The target is an XRE family transcriptional regulator from Leptospira.

Target sequence: MDYDPILKSIIQKIRNLRESRDMSQESVAGLEVSLRIYQKIEAGKGMPSLKTLLIIADSLGIHPKELLDVPLLRDRPLKKEFPKRKRQRVLEKKPELPLKKKTTKK

Starting nanobody, numbered sequentially along the chain: QWQLVESGGGLVQAGGSLRLSCTASGFTFSKARMGWYRQTAGNEREWVAFILFSGLPLYADSVKGRFTISRDNAKNTVYLQMNSLKPEDTAVYYCAAYITLENRSSWGQGTPVTVSS

The predicted pose of the binder on its target:
């Protein structure tokens, strides 16, 4: 199974961060990830779970969102239309006029 | 020397609650990733819950919504509140500590929990 390019970027970032901190693979894996699984992930041979990525980010001392901050994601336009429940417009608050409004057209 | 002492285990009826405690000494508690693991007879030790360095708790799927991990740095203590206990929660529960920069870990001796039906 081939990693997609985004995952490969994430794995390369993990490796670069570990090496720049002079950390062993054991140190990043900690008690919570087996060394064998971690080594497969760094070698591009395993798919990390979300829990595993959270553990790796924690060991590296970074917020987990930083693992997703790679050029391929940063540069991709993300255009999605999600159905949104229409809400009544909230009027600017004026002192002392609480109004109850029903949804959509009440 | 790092020491971890668990307490609070025992026998409880299914549906009941227990609160485990683990008191640590010999290391800077606030810099440790703390967690709870459990082991049933004939099986490997499995993680149950831990608190990341960021403070975010993570739980095994089998205990989500029933167990709560917390820590009190002033008392060097981590807790596991176990609610809605099931017979399959029967295990020896171990406290563990890990400090990444030292690549060092420690385990407690374990506290048995038995949940009867």
């Amino acid at each position: 199974m081939d990693y997609d390019p985004i995952l490969k970027s994430i794995i390369q970032k993990i490796r670069n961060l570990r090496e720049s901190r002079d950390m062993s693979q054991e140190s990043v894996a900690g008690l919570e990830v087996s060394l064998r699984i971690y080594q497969k992930i760094e070698a591009g041979k395993g798919m990390p779970s979300l829990k595993t990525l959270l553990i790796i980010a924690d060991s590296l001392g970074i917020h987990p969102k930083e693992l997703l901050d790679v050029p391929l994601l940063r540069d991709r336009p993300l255009k999605k239309e999600f159905p949104k429940r229409k809400r009544q417009r909230v009027l600017e608050k004026k002192p002392e006029l609480p109004l109850k409004k029903k949804t959509t057209k009440k | 020397q790092w020491q971890l002492v668990e307490s609070g285990g025992g026998l409880v009826q299914a549906g009941g609650s227990l609160r485990l405690s683990c008191t640590a000494s010999g290391f800077t508690f606030s810099k440790a990733r703390m967690g709870w693991y459990r082991q049933t007879a004939g099986n490997e030790r499995e993680w149950v819950a831990f608190i990341l360095f960021s403070g975010l708790p993570l739980y095994a799927d089998s205990v989500k919504g029933r167990f709560t991990i917390s820590r009190d740095n002033a008392k060097n203590t981590v807790y596991l509140q176990m609610n809605s206990l099931k017979p399959e929660d029967t295990a020896v529960y171990y406290c563990a500590a890990y400090i990444t920069l030292e690549n060092r870990s420690s385990w407690g001796q374990g506290t048995p929990v038995t949940v009867s039906s």

All structures and binding effects here are computed, not measured.

## Step 1: N103S

Is the N103S variant likely to gain or lose affinity for the target?

Prediction: Likely neither, so the starting design stays. In CDR3, the binder's N103 rests against target S27, while the shorter serine hydrogen-bonds to it, apparently an even trade.

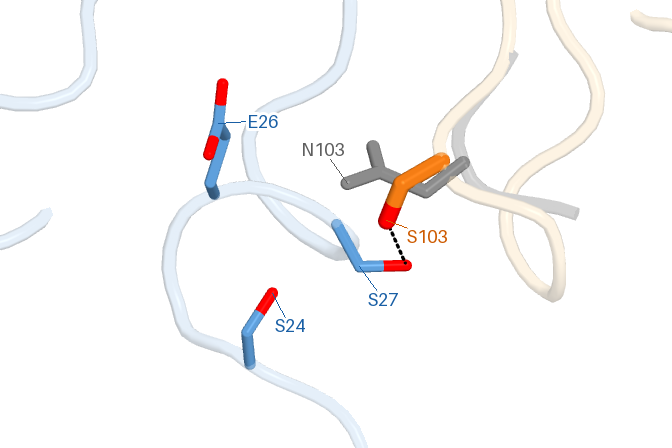
N103S near target S24, E26 and S27, with the old side chain gray, the new one orange and target residues blue. Dashes in these pictures mark polar contacts in a single prediction; some don't hold up in repeat predictions, and the text doesn't count them.

## Step 2: Y98R

Could Y98R weaken the interaction with the target?

Prediction: Yes, it likely does, and tyrosine stays. This CDR3 residue lies against target G30 and L31 and hydrogen-bonds to the S27 backbone. The variant has no reliable pose, but a long, charged arginine may suit that nonpolar patch poorly.

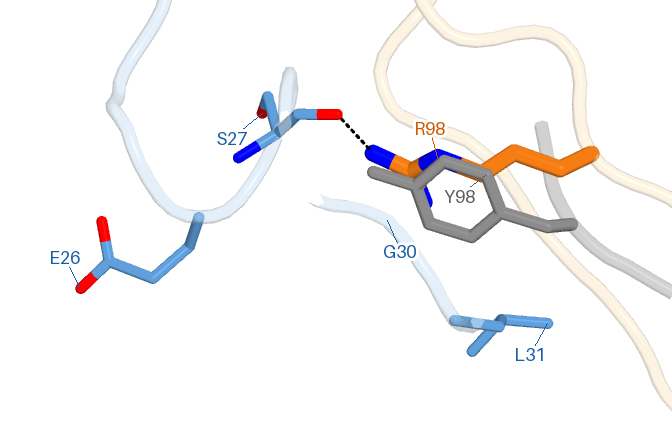
Y98R beside target S27, G30 and L31.

## Step 3: R33P and A96V

In which direction do R33P and A96V push binding?

Prediction: Sharply downward, and both are dropped. In CDR1, R33 forms salt bridges with target E32 and D58 and a hydrogen bond with S59, whereas A96 in CDR3 only grazes target L31. Proline cannot supply those bonds, a plausible cause, though the two mutations are not separated.

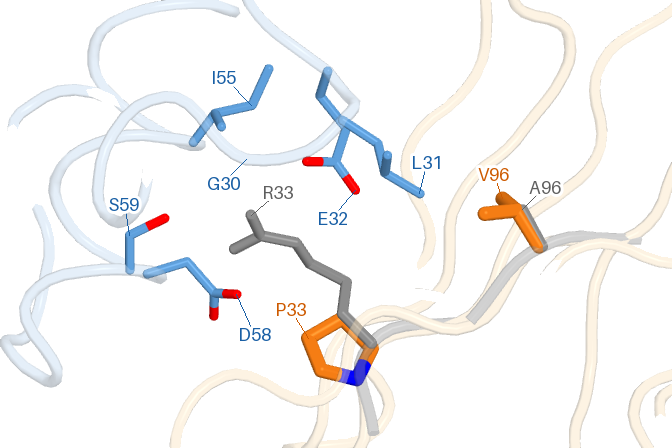
R33P and A96V laid onto the earlier pose, near target L31, E32, D58 and S59.

## Step 4: Y98W

Does the Y98W variant retain, exceed or fall short of the binding of the best design so far?

Prediction: It falls short. Tryptophan is still aromatic, but its larger rings may not fit where tyrosine meets target G30 and L31. Its own contacts are uncertain.

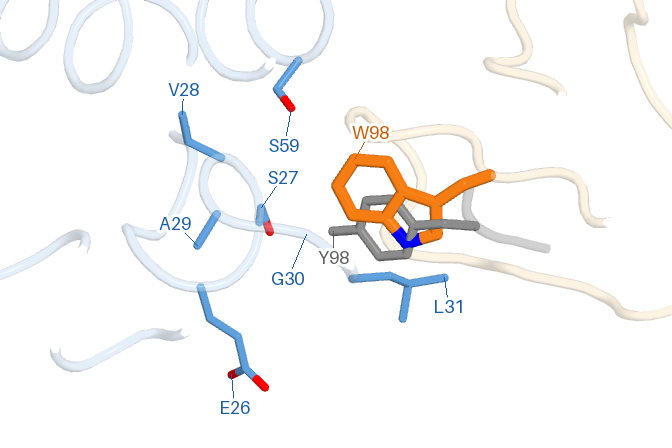
Y98W near target S27, G30 and L31.

## Step 5: L52K

Does L52K weaken binding?

Prediction: Yes, greatly. The binder's L52, in CDR2, sits against target D58. Lysine could in principle pair with that aspartate, yet no dependable complex emerges. A nearby opposite charge does not guarantee a useful salt bridge.

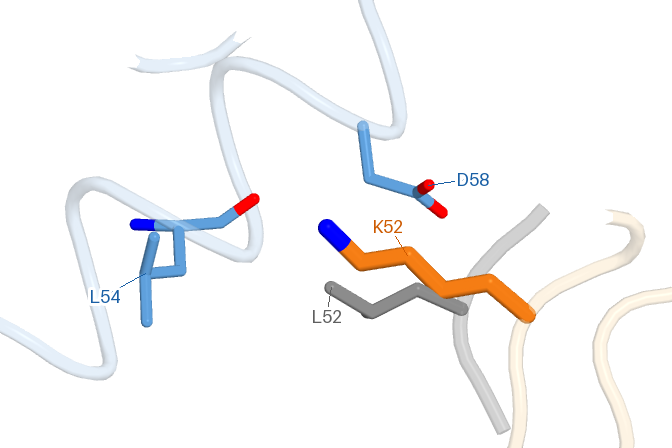
L52K laid onto the earlier pose, beside target L54 and D58.

## Step 6: L52Y

Is the L52Y variant likely to gain or lose affinity?

Prediction: Likely to lose a great deal, so leucine stays. Tyrosine, like lysine, leaves the pose unresolved. The space beside target D58 may prefer a compact, nonpolar side chain.

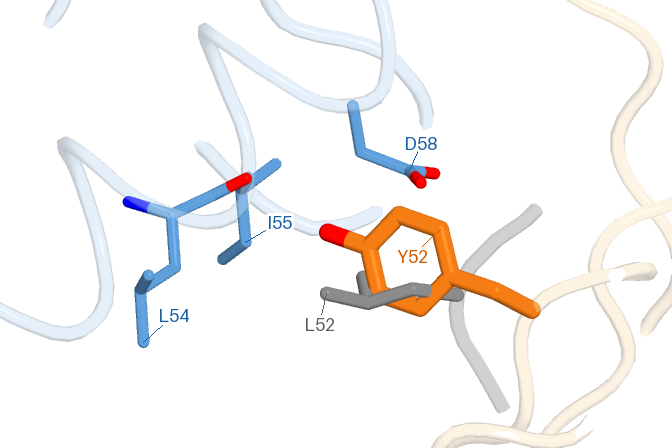
L52Y laid onto the earlier pose, near target L54, I55 and D58.

## Step 7: F53L and N103L

Could F53L with N103L weaken the interaction?

Prediction: Yes, likely by a wide margin. F53 in CDR2 touches target D58 and hydrogen-bonds to it through its own backbone, while binder N103 meets target S27. The leucines remove an aromatic ring and a polar amide at once, and neither loss can be singled out.

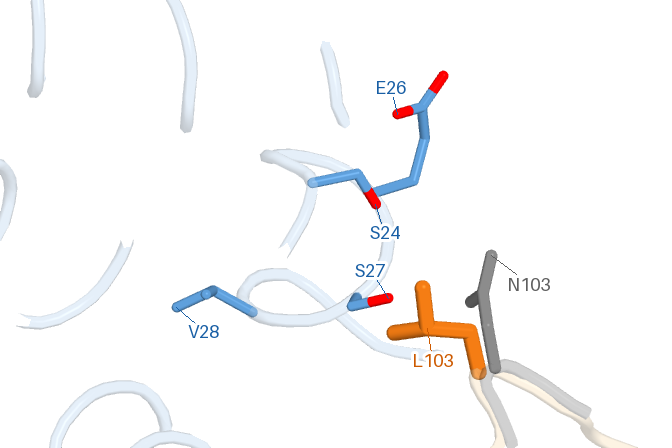
N103L laid onto the earlier pose, near target E26, S27 and V28.

## Step 8: A97L

In which direction does A97L push binding?

Prediction: Nowhere much, and alanine stays. Either residue at this CDR3 position only brushes target L31. The binder's Y98 gains contact with target S27, without evident benefit.

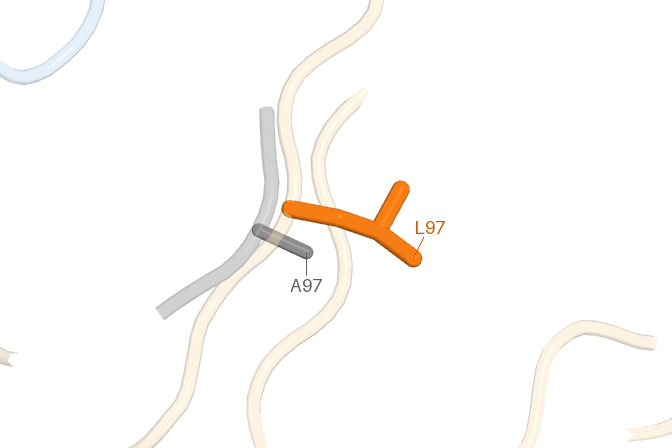
A97L, with no target residue close enough to draw.

## Step 9: R33Q and L52I

Does the variant with R33Q and L52I retain, exceed or fall short of the binding of the best design so far?

Prediction: It falls far short. Neutral glutamine cannot reproduce arginine's salt bridges to target E32 and D58, and isoleucine branches differently from the leucine that meets D58. Either change could be responsible.

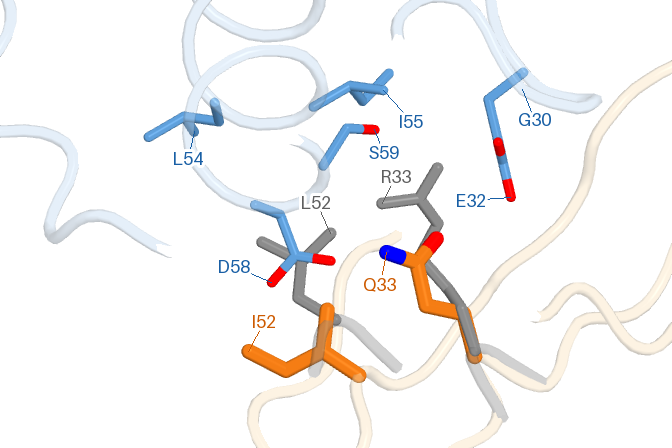
R33Q and L52I laid onto the earlier pose, near target E32, L54, D58 and S59.

## Step 10: F53T and Y98N

Do F53T and Y98N weaken binding?

Prediction: No, they strengthen it, and both carry forward. T53 keeps its backbone hydrogen bond to target D58 and adds another through its hydroxyl, a natural partner for a carboxylate. N98 still touches target L31 but gives up G30 and the bond to S27. The binder's R33 also gains a hydrogen bond to the backbone of target I55. The credit belongs to the pair.

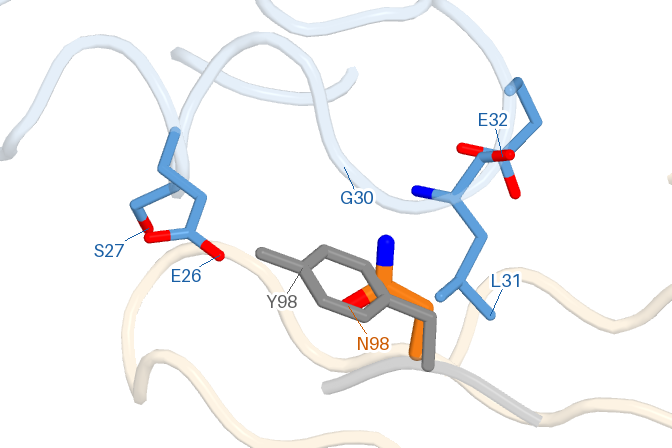
Y98N near target S27, G30, L31 and E32.

## Step 11: R33Y and S54F

Is the variant with R33Y and S54F likely to gain or lose affinity?

Prediction: Likely to lose heavily, and neither is kept. Tyrosine lacks the charge that pairs with target E32 and D58. In CDR2, phenylalanine adds bulk where serine hardly reaches target D58. Lost charge, crowding or both may be at work.

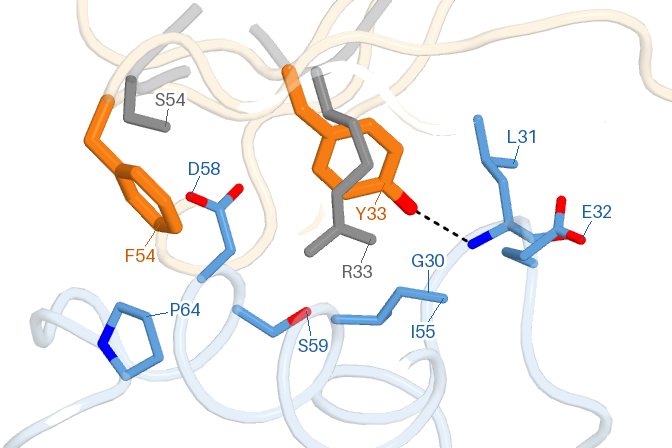
R33Y and S54F near target E32, I55, D58 and S59.

## Step 12: T100P

Could T100P weaken the interaction?

Prediction: Unlikely; it should strengthen it, and it joins the best design so far. Proline keeps the contact with target S59 but loses threonine's hydrogen bonds to S27 and the S59 backbone, while binder N103 gains one to target S27. Proline restricts the backbone, so it may hold CDR3 in a favorable shape.

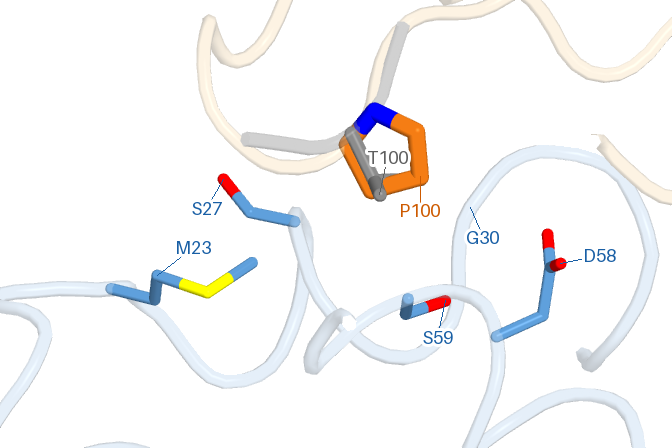
T100P near target M23, S27 and S59.

## Step 13: R33G

In which direction does R33G push binding?

Prediction: Steeply downward. Glycine removes the side chain that bridges target E32 and D58 and hydrogen-bonds to S59 and the I55 backbone. Because this mutation comes alone, the loss traces to binder position 33.

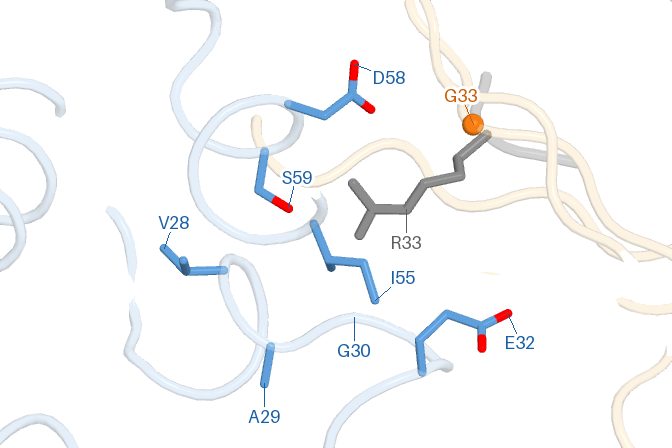
R33G near target E32, I55, D58 and S59.

## Step 14: R33S and N103D

Does the variant with R33S and N103D retain, exceed or fall short of the binding of the best design so far?

Prediction: It falls far short. Serine has neither the reach nor the charge to bridge target E32 and D58, which may be explanation enough. The effect of replacing the binder's N103, a hydrogen-bond partner of target S27, with an acid remains unknown.

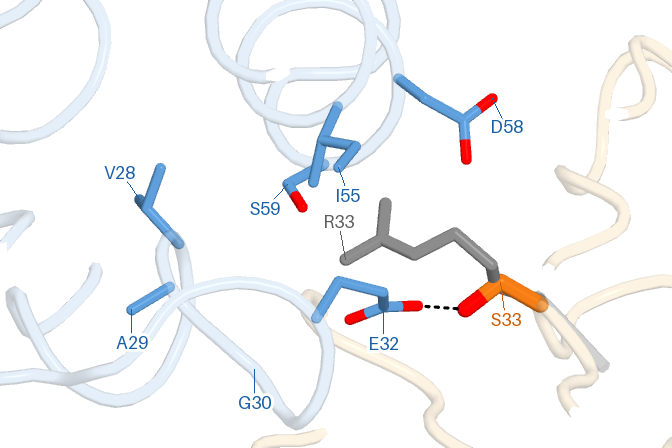
R33S near target E32, I55, D58 and S59.

## Step 15: A96I and N98Y

Do A96I and N98Y weaken binding?

Prediction: No, binding looks about the same, and neither is adopted. I96 reaches target L31, Y98 regains target S27 and G30, and binder L56 meets target L54. However, the hydrogen bonds from N98 to target E32 and from N103 to target S27 disappear, as does the contact of W107 with target L31. Gains and losses seem to cancel.

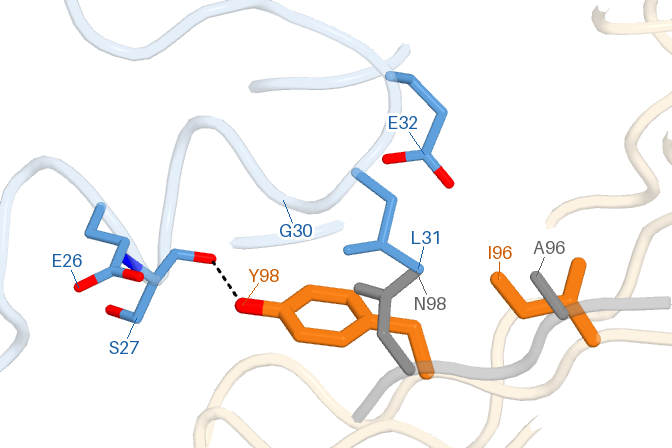
A96I and N98Y near target S27, G30, L31 and E32.

## Step 16: F50K

Is the F50K variant likely to gain or lose affinity?

Prediction: Likely to lose a great deal. In CDR2, F50 lies against target E32 and I55. The variant cannot be placed reliably, but losing nonpolar cover over I55 may outweigh any attraction between lysine and E32.

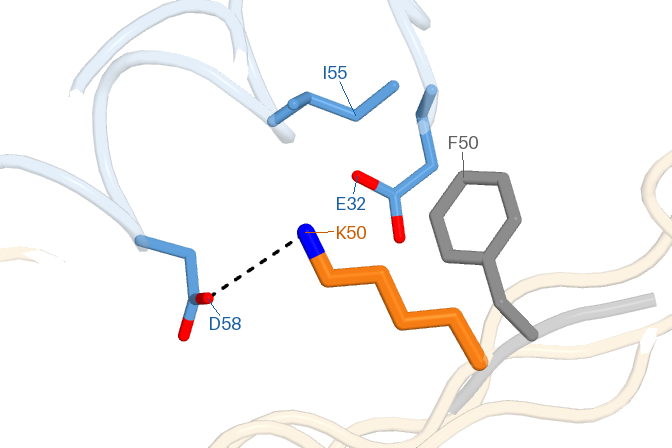
F50K beside target E32, I55 and D58.

## Step 17: L52H

Could L52H weaken the interaction?

Prediction: Yes, likely severely, so leucine remains against target D58. Histidine's contacts are uncertain, but like lysine and tyrosine it changes both shape and polarity, again suggesting a close fit around leucine.

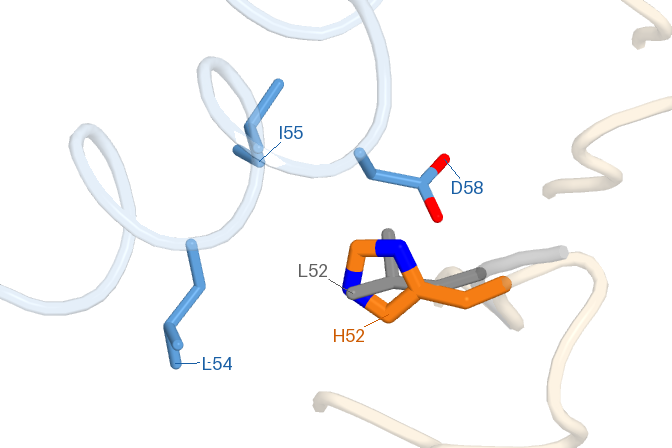
L52H laid onto the earlier pose, near target L54, I55 and D58.

## Step 18: L58F

In which direction does L58F push binding?

Prediction: Upward, and the mutation is kept. The binder's L58, in CDR2, touches target L54. Phenylalanine holds that contact and extends to target K51, which binder F50 now meets too. The broad ring probably covers more of this helix, including the nonpolar stem of the lysine.

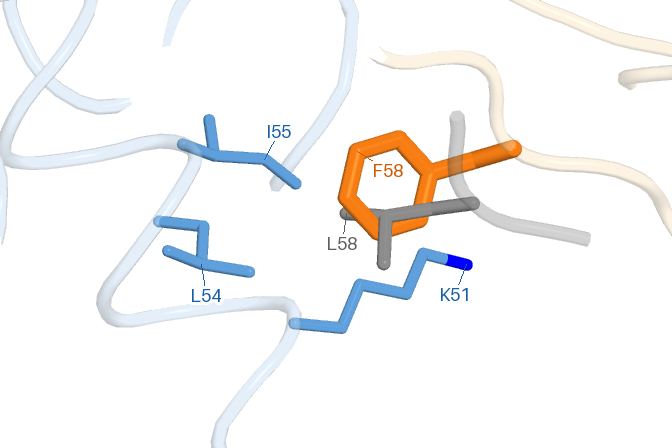
L58F beside target K51, L54 and I55.

## Step 19: R33K and N98F

Does the variant with R33K and N98F retain, exceed or fall short of the binding of the best design so far?

Prediction: It falls far short. K33 keeps the salt bridge to target E32 and the hydrogen bonds to I55 and S59, but loses the salt bridge to D58. F98 adds contact with target S27 and G30 but drops the hydrogen bond to E32. Framework residues W47 and W107 also lose touch with target K51 and L31, respectively. Arginine's forked tip may span the two acids better than lysine's amine, though N98F could share the blame.

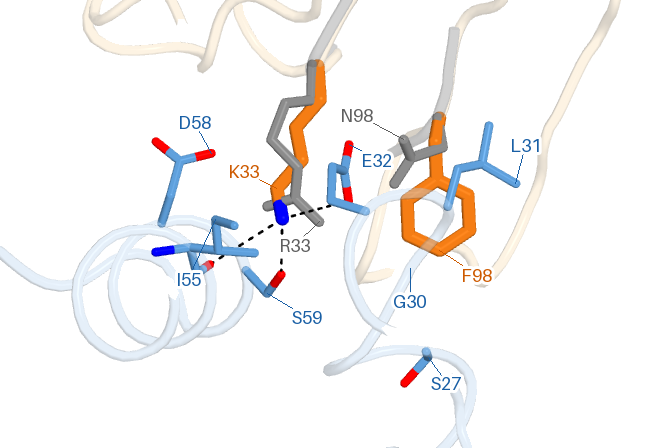
R33K and N98F near target S27, L31, E32 and D58.

## What the target wants

The best design overall carries F53T, L58F, Y98N and T100P. Its interface is modelled with confidence, and it is predicted to bind far better than the start.

Final sequence: QWQLVESGGGLVQAGGSLRLSCTASGFTFSKARMGWYRQTAGNEREWVAFILTSGLPFYADSVKGRFTISRDNAKNTVYLQMNSLKPEDTAVYYCAANIPLENRSSWGQGTPVTVSS

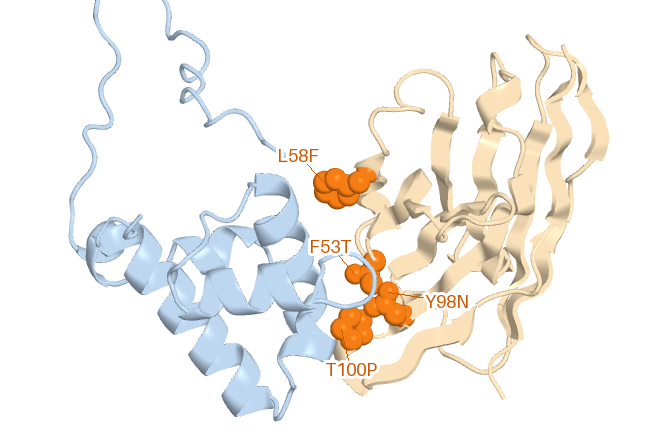
The final complex, with the target pale blue, the binder pale orange and side chains that differ from the start as orange spheres.

The predictions favor arginine at binder position 33, bridging target E32 and D58. Along the target helix from K51 to D58, they favor a nonpolar CDR2 surface of F50, L52 and F58, supported by framework W47. In CDR3 they favor proline at 100, against target S59. The small polar residues T53 and N98 are favored as a pair, hydrogen-bonding to target D58 and E32, while binder Y37, N98, S105 and W107 surround target L31.

The predictions argue against replacing R33, putting lysine at 50, putting lysine, tyrosine or histidine at 52, or putting arginine or tryptophan at 98. Serine at 103 and leucine at 97 appear tolerated but add little.